# Mutating a nanobody against a Rhodospirillales regulator

The target was a predicted transcriptional regulator from Rhodospirillales. Its binding site combined a helix near the C-terminus with a glycine-rich loop and neighboring strands.

Target sequence: MLETFETVAKAVADPTRIRILKVLEGGELCVCQITAVLDLAPATVSKHLAALKVAGLLQQRRDGKWIYYRLAERDLNPYARAFLALVATALDDDQTIAVDAEALARVSAADLAVLCERARATFVPEEKP

Starting nanobody: EVQLQESGGGLVQAGGSLRLSCAASGSISNARLVGWYRQAPGKQREVVAVIFKGGRIIYVDSVKGRFTISRDNAKNTVYLQMNSLKPEDTAVYYCNVMSSSSTGRNEWGKGTLVTVSS

Predicted starting complex, target first:
């Protein structure tokens, strides 16, 4: 359907939304973890996540007060499916994706409750006088 | 949920080598990342080396060229070969597996102490 194709195309035509897709390729993350990796304002991240969800690229799950996102696996439109397959093999050498992977490694060490209370990031710079 | 058991730590002189092992109680082949973190006294836990699903490997700059992470999916084991050890590498080393499950939980080992004497 032309409208669905356009919605997917518009959703993926943004570097931040592509970063989100790459960050989620290994499994679901809490919104706080995604926000911490991207190091962007929570409202900005929420807008990107909503656009990807509307396009059928992400699925949302609520668990108490935590909101999780994952790459879509159910009710996939054919265009979202094709693009997610492309992303799975794309950008492996990209510098921005490598930086996000490093951030994810650090975020994985953080306590989820502490991370989400801060609402921004686990990248509190080490104090170096 | 996976339980992790580290081994291979100990006391070694500067310039020496150690190999750490992390045995997992279940499959780690689909984990989002597996890896090694360390915590020196009075410092925050930091990444040492991780392997992402898909094979991307990341090392902290201070260990590049000296440490090698690997895994054996058939044995559900992650390894860290540590060569050219320095006193600055003294820390408790933790194995970590970040699950791709719906909970997104990290599984941590209890840690193994590595002491590098000058």
């Amino acid at each position: 359907m032309l409208e669905t194709f356009e919605t997917v195309a518009k959703a993926v035509a943004d570097p931040t939304r592509i970063r989100i897709l790459k960050v989620l390729e290994g499994g679901e993350l809490c919104v706080c973890q995604i926000t911490a990796v991207l190091d962007l304002a929570p409202a900005t991240v929420s807008k990107h996540l909503a656009a990807l969800k509307v396009a059928g690229l992400l699925q949302q799950r609520r668990d108490g007060k935590w909101i999780y996102y994952r790459l879509a696996e159910r009710d996939l439109n054919p265009y979202a499916r094709a693009f997610l397959a492309l992303v799975a093999t794309a950008l492996d050498d990209d510098q921005t994706i490598a930086v996000d992977a490093e951030a994810l490694a650090r975020v994985s060490a953080a306590d989820l409750a502490v991370l989400c209370e801060r609402a921004r990031a686990t990248f509190v710079p080490e104090e170096k006088p | 949920e996976v339980q992790l058991q580290e081994s291979g730590g100990g006391l070694v002189q500067a310039g020496g080598s150690l190999r750490l092992s992390c045995a997992a109680s279940g499959s780690i082949s689909n984990a989002r990342l597996v890896g090694w973190y360390r915590q020196a006294p009075g410092k925050q836990r930091e990444v040492v080396a991780v392997i992402f699903k898909g094979g991307r490997i990341i090392y902290v700059d201070s260990v590049k060229g000296r440490f090698t992470i690997s895994r054996d999916n058939a044995k559900n084991t992650v390894y860290l070969q540590m060569n050219s050890l320095k006193p600055e590498d003294t820390a408790v080393y933790y194995c970590n597996v970040m699950s791709s499950s719906s909970t997104g939980r990290n599984e941590w080992g209890k840690g193994t102490l590595v002491t590098v004497s000058s």

All structures and changes in binding described here were computed, not measured. Numbering runs sequentially along each chain, with no antibody scheme. Each mutant was built from the incumbent, the best nanobody so far, and compared with it.

## L33Q, F52G and I58E

In CDR1, L33 grazed target A105 and S108. In CDR2, F52 lay against target A101 and L104, and I58 against target E102. For this mutant, the model expected binding to fall sharply. No reliable pose emerged. Losing nonpolar surface and placing an acid beside target E102 may both have hurt.

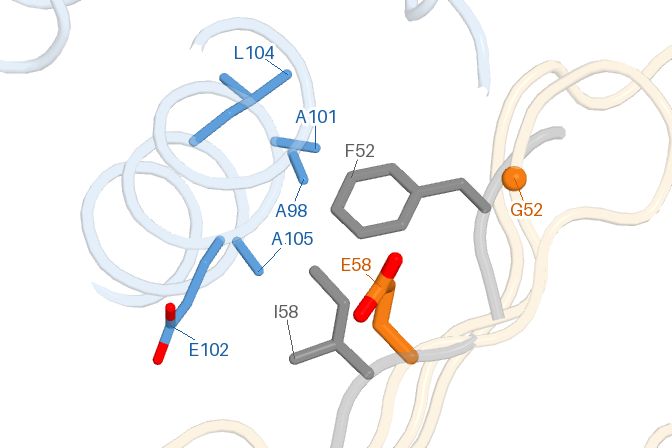
F52G and I58E near target A98, A101, E102, L104 and A105, with old side chains gray, new ones orange and target residues blue. These views use one predicted model apiece and draw its polar contacts as dashes; only those that persist from model to model count as bonds in the text.

## L33V, V50I and I58E

V50 in CDR2 touched target A105, on the helix that L33 and I58 also faced. The mutant was predicted to be affinity-lowering. Its placement was uncertain, and although repulsion from target E102 was again plausible, I58E was never tested alone.

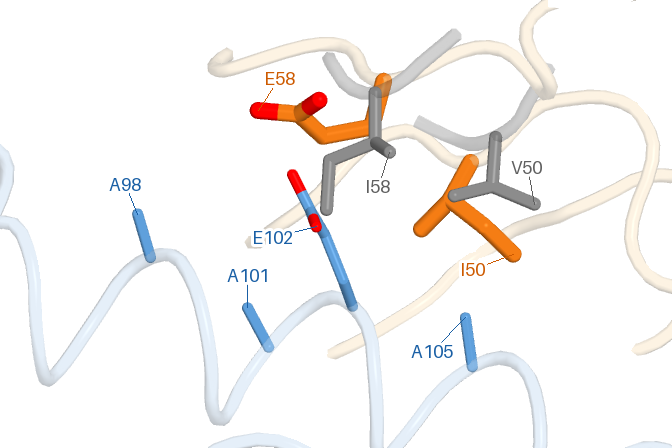
I58E and V50I near target A98, A101, E102 and A105.

## S101Y

S101 in CDR3 had no lasting target contact. There was reason to expect that tyrosine would make binding neither stronger nor weaker. The ring found no steady partner either, which may explain the tie, though binder R32 gained a hydrogen bond to the backbone of target V23.

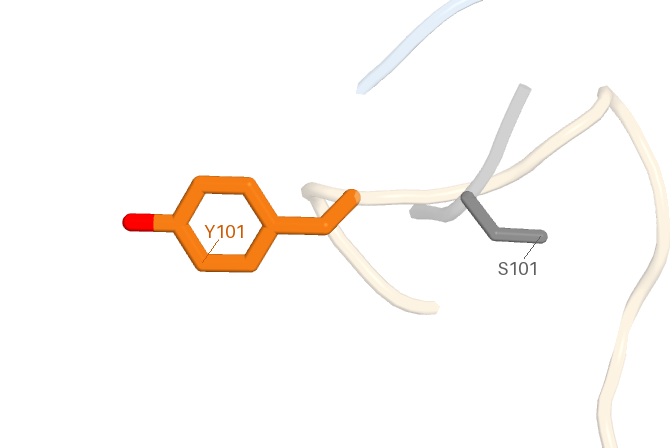
S101Y, with no target residue close enough to draw.

## R56F

R56 in CDR2 hydrogen-bonded to the backbone of target D92 and leaned on target A98. Set against the incumbent, R56F had inferior predicted binding. It could not be placed confidently, but phenylalanine's lack of a hydrogen-bond donor was a possible cause.

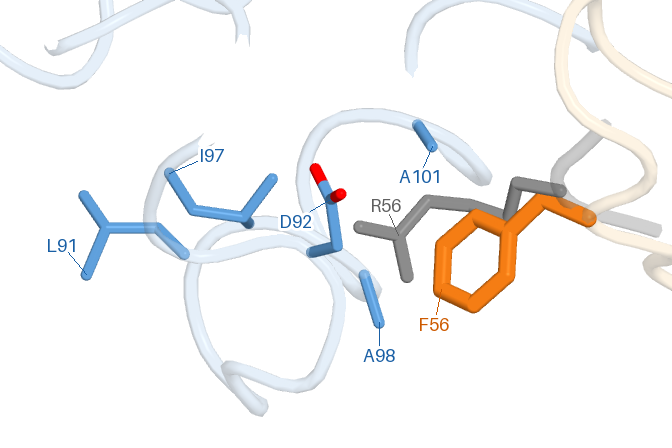
R56F near target D92, A98 and A101.

## R56L, M98I and N106D

Two CDR3 residues changed alongside R56: M98, which touched target L104 and S108, and N106, which hydrogen-bonded to the latter's backbone. The computed effect on binding was a large reduction. The pose was unresolved. Neither leucine nor aspartate can normally donate a side-chain hydrogen bond, so links to the target backbone may have broken.

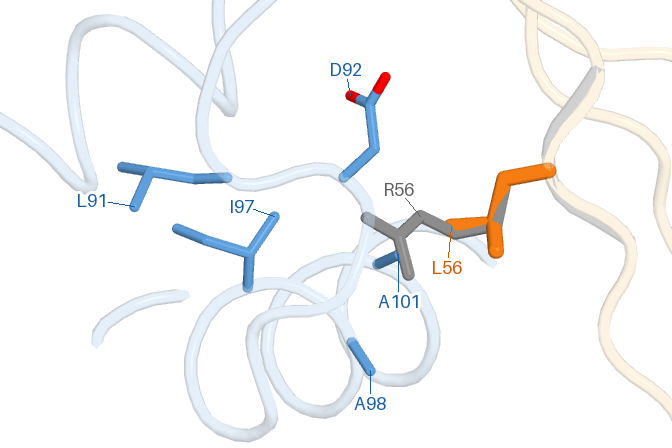
R56L laid onto the earlier pose, near target D92, A98 and A101.

## R56Y

Tyrosine next replaced the arginine that reached target D92 and A98. The modelled interaction was essentially undisturbed in strength. Y56 settled against target A101, binder R32 bonded to the backbone of target V23, and binder Y37 lost its packing against target A105. The hydroxyl perhaps suited this partly polar spot better than phenylalanine's bare ring.

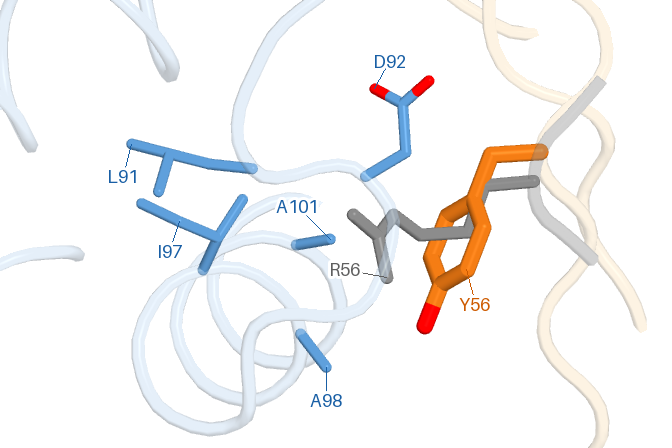
R56Y near target D92, A98 and A101.

## F52L

F52 covered target A101 and L104. For F52L, the model expected binding to hold. Leucine kept only the contact with target A101, suggesting that a smaller nonpolar side chain sufficed.

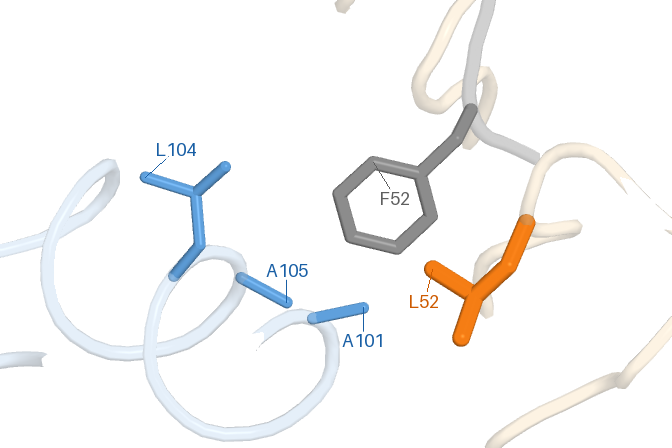
F52L near target A101, L104 and A105.

## L33F, F52G and S101R

L33 skimmed the target helix, F52 rested on it, and S101 had no steady partner. The mutant was predicted to be affinity-preserving. G52 lost contact, but F33 met target L104 and A105, while R101 brushed target G27 and E28. The new ring may have compensated for the deleted one.

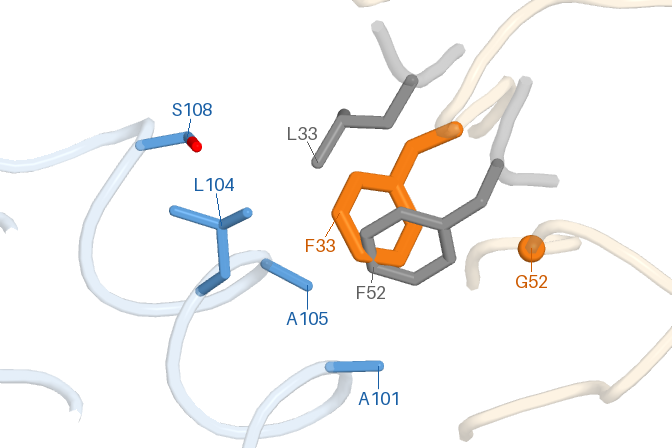
L33F and F52G near target A101, L104, A105 and S108.

## F52W

This mutation enlarged the ring lying on target A101 and L104. There was reason to expect weaker binding. No dependable pose was found; tryptophan may have been too bulky so close to the helix.

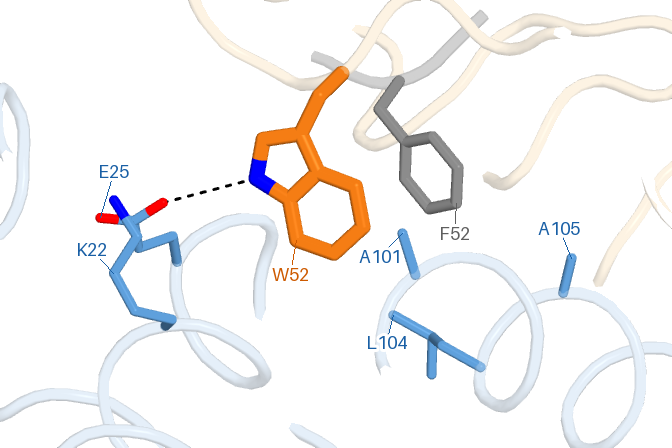
F52W near target K22, E25, A101, L104 and A105.

## S101D

An acid replaced the unengaged S101. Set against the incumbent, the mutant was indistinguishable in predicted binding. The pose shifted, but D101 made no stable contact, consistent with a tolerant position outside the interface.

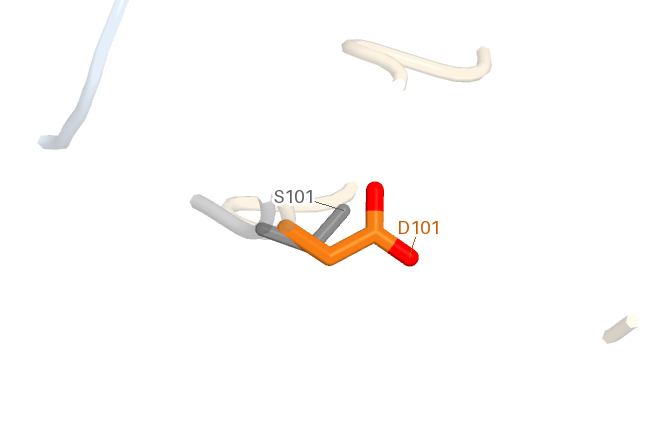
S101D, with no target residue close enough to draw.

## R32V, R56W and T103L

R32 in CDR1 lay along the target loop, hydrogen-bonding to its backbone at G27 and E28. R56 held target D92, and T103 in CDR3 grazed target E28, R61 and Y68. The computed effect on binding was a reduction. With no trustworthy pose, the loss of the arginines' hydrogen bonds was only a possible explanation.

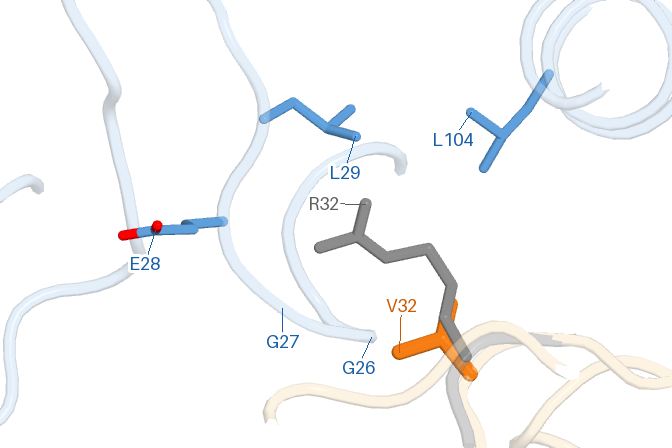
R32V laid onto the earlier pose, near target G26, G27, E28 and L29.

## L33R, R56E and T103D

These mutations added charges at the lightly engaged L33 and T103, and reversed the charge beside target D92. The modelled interaction was severely undermined, and no clear pose remained. E56 may have repelled target D92, and arginine may have fitted poorly beside target A105.

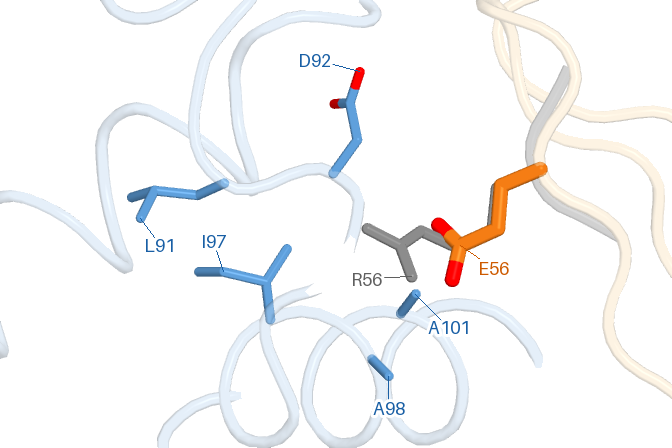
R56E laid onto the earlier pose, near target D92, A98 and A101.

## R56K, N96D and S102D

R56 bonded to target D92, while in CDR3, N96 brushed target S108 and S102 brushed target E28 and R70. The model expected binding to fall. The geometry was uncertain, but lysine's shorter reach or the added acids near an acid-rich site could have contributed.

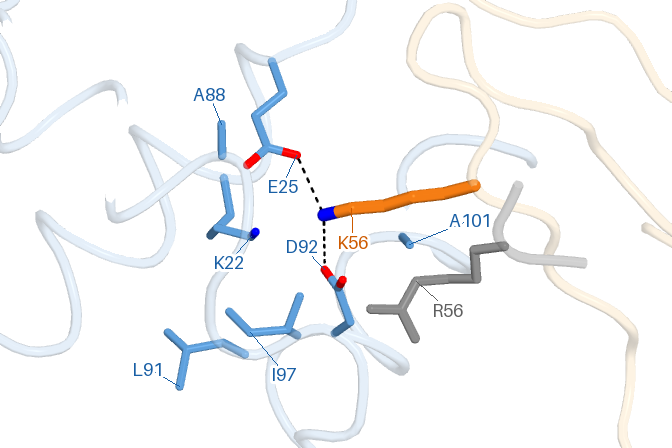
R56K near target K22, E25, A88 and D92.

## L33M, I58Y and N96L

L33 and N96 made only glancing contact around target S108, and I58 rested on target E102. The mutant was predicted to be strongly affinity-enhancing, and it replaced the starting design as incumbent.

M33 pressed against target A105 and Y58 against target E102, while L96 had no steady contact. The framework also joined in: binder R45 formed a salt bridge with target D111 and a hydrogen bond to the backbone of target A109, and binder V47 met target R106. Flexible methionine and broad tyrosine may have seated the nanobody better along the helix, but no single mutation could be credited.

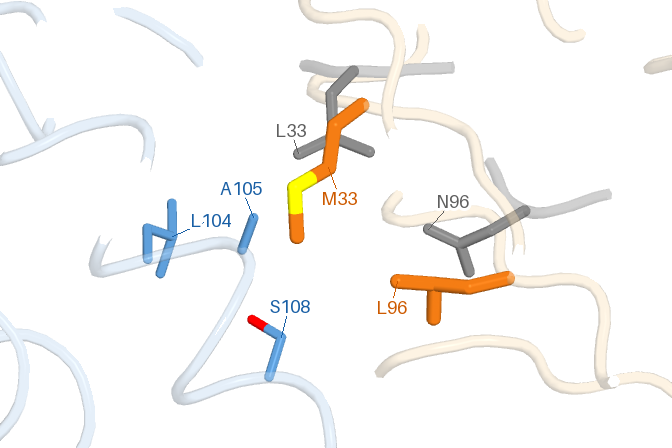
L33M and N96L near target L104, A105 and S108.

## S100R

S100 in CDR3 only skimmed target G26 and G27. There was reason to expect that S100R would make binding stronger, and it was carried forward.

R100 lay against target E25 and L71 and hydrogen-bonded to the backbone of target A72, while its own backbone bonded to target E25 and R70. Binder R32 traded contacts with target G27 and L29 for a salt bridge to target E25 and a bond to the backbone of target K22. Binder V50 lost its contact with target A105. Arginine's length and hydrogen-bond donors probably reached a patch that serine could not.

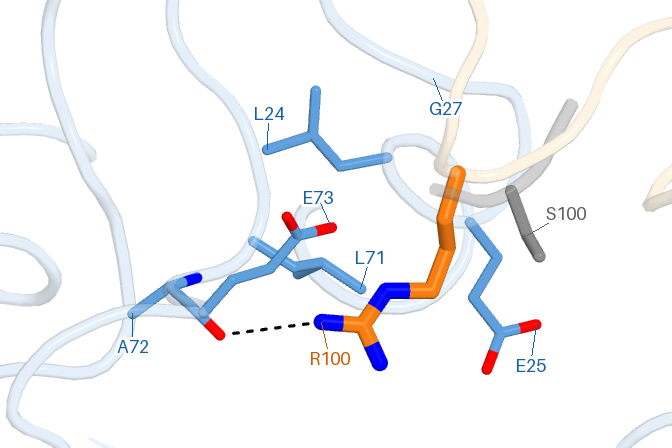
S100R, with the old binder laid onto the new pose, near target E25, G27, L71 and A72.

## R32F, M33L and S102G

R32 now paired with target E25, M33 touched target L104 and A105, and S102 shared a backbone hydrogen bond with target E28. Set against the incumbent, the mutant showed about equal predicted binding and was not kept.

F32 spread over target E25, G26, A101 and L104, perhaps offsetting the lost salt bridge, and L33 retained target A105. G102 kept the backbone bond and added one to target R70, though binder G104 lost its bond to target Q33.

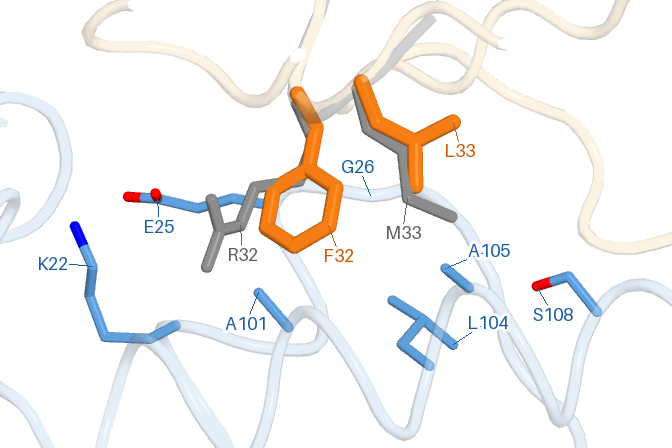
R32F and M33L near target E25, G26, A101, L104 and A105.

## S99G

S99 in CDR3 bonded backbone to backbone with target G27. The computed effect of S99G on binding was a reduction. That bond vanished and G99 merely grazed target G26. Binder R32 also lost its salt bridge, M33 its contact with target L104, and R100 its bond to target R70. Glycine's flexibility may have loosened the loop that organized these contacts.

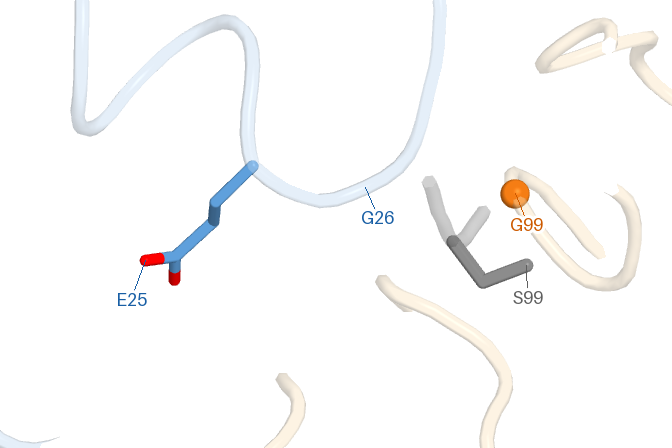
S99G near target E25 and G26.

## What this target wants

The best design carried L33M, I58Y, N96L and S100R. It was predicted to bind far better than the start, with a confidently modelled interface.

Final nanobody: EVQLQESGGGLVQAGGSLRLSCAASGSISNARMVGWYRQAPGKQREVVAVIFKGGRIYYVDSVKGRFTISRDNAKNTVYLQMNSLKPEDTAVYYCLVMSRSSTGRNEWGKGTLVTVSS

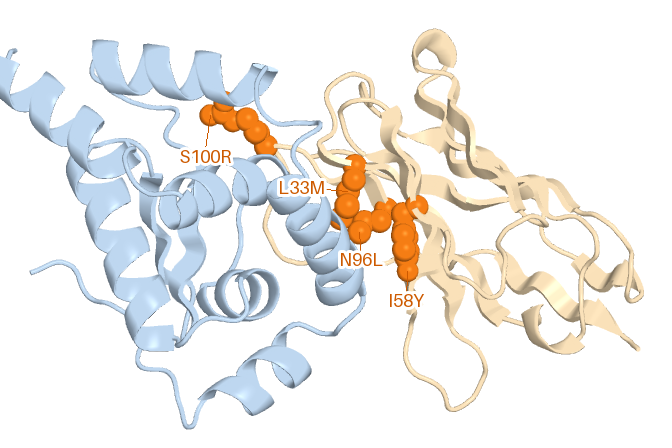
The final complex, with the target pale blue, the binder pale orange and side chains that differ from the start as orange spheres.

Along the target helix from A101 to A109, the predictions favored nonpolar and aromatic side chains, supplied by binder M33, Y37, F52, Y58 and M98. Leucine also served at binder position 52. At the flanks, binder R56 and N106 donated hydrogen bonds to the target backbone, and R56 ended up paired with target E102, although tyrosine had been tolerated in its place.

Around target E25 to E28, the predictions favored long, basic side chains and backbone pairing. Binder R100 reached across to target L71 and A72, binder R32 and K53 formed salt bridges with target E25, and binder S99, S102 and G104 matched the loop's backbone. Binder position 101 accepted varied chemistry.

On the binder, the predictions argued against glycine at 99, tryptophan at 52 and phenylalanine at 56. Less certainly, since these came only in combinations, they disfavored polar residues at 33 and new acids facing this already acidic site.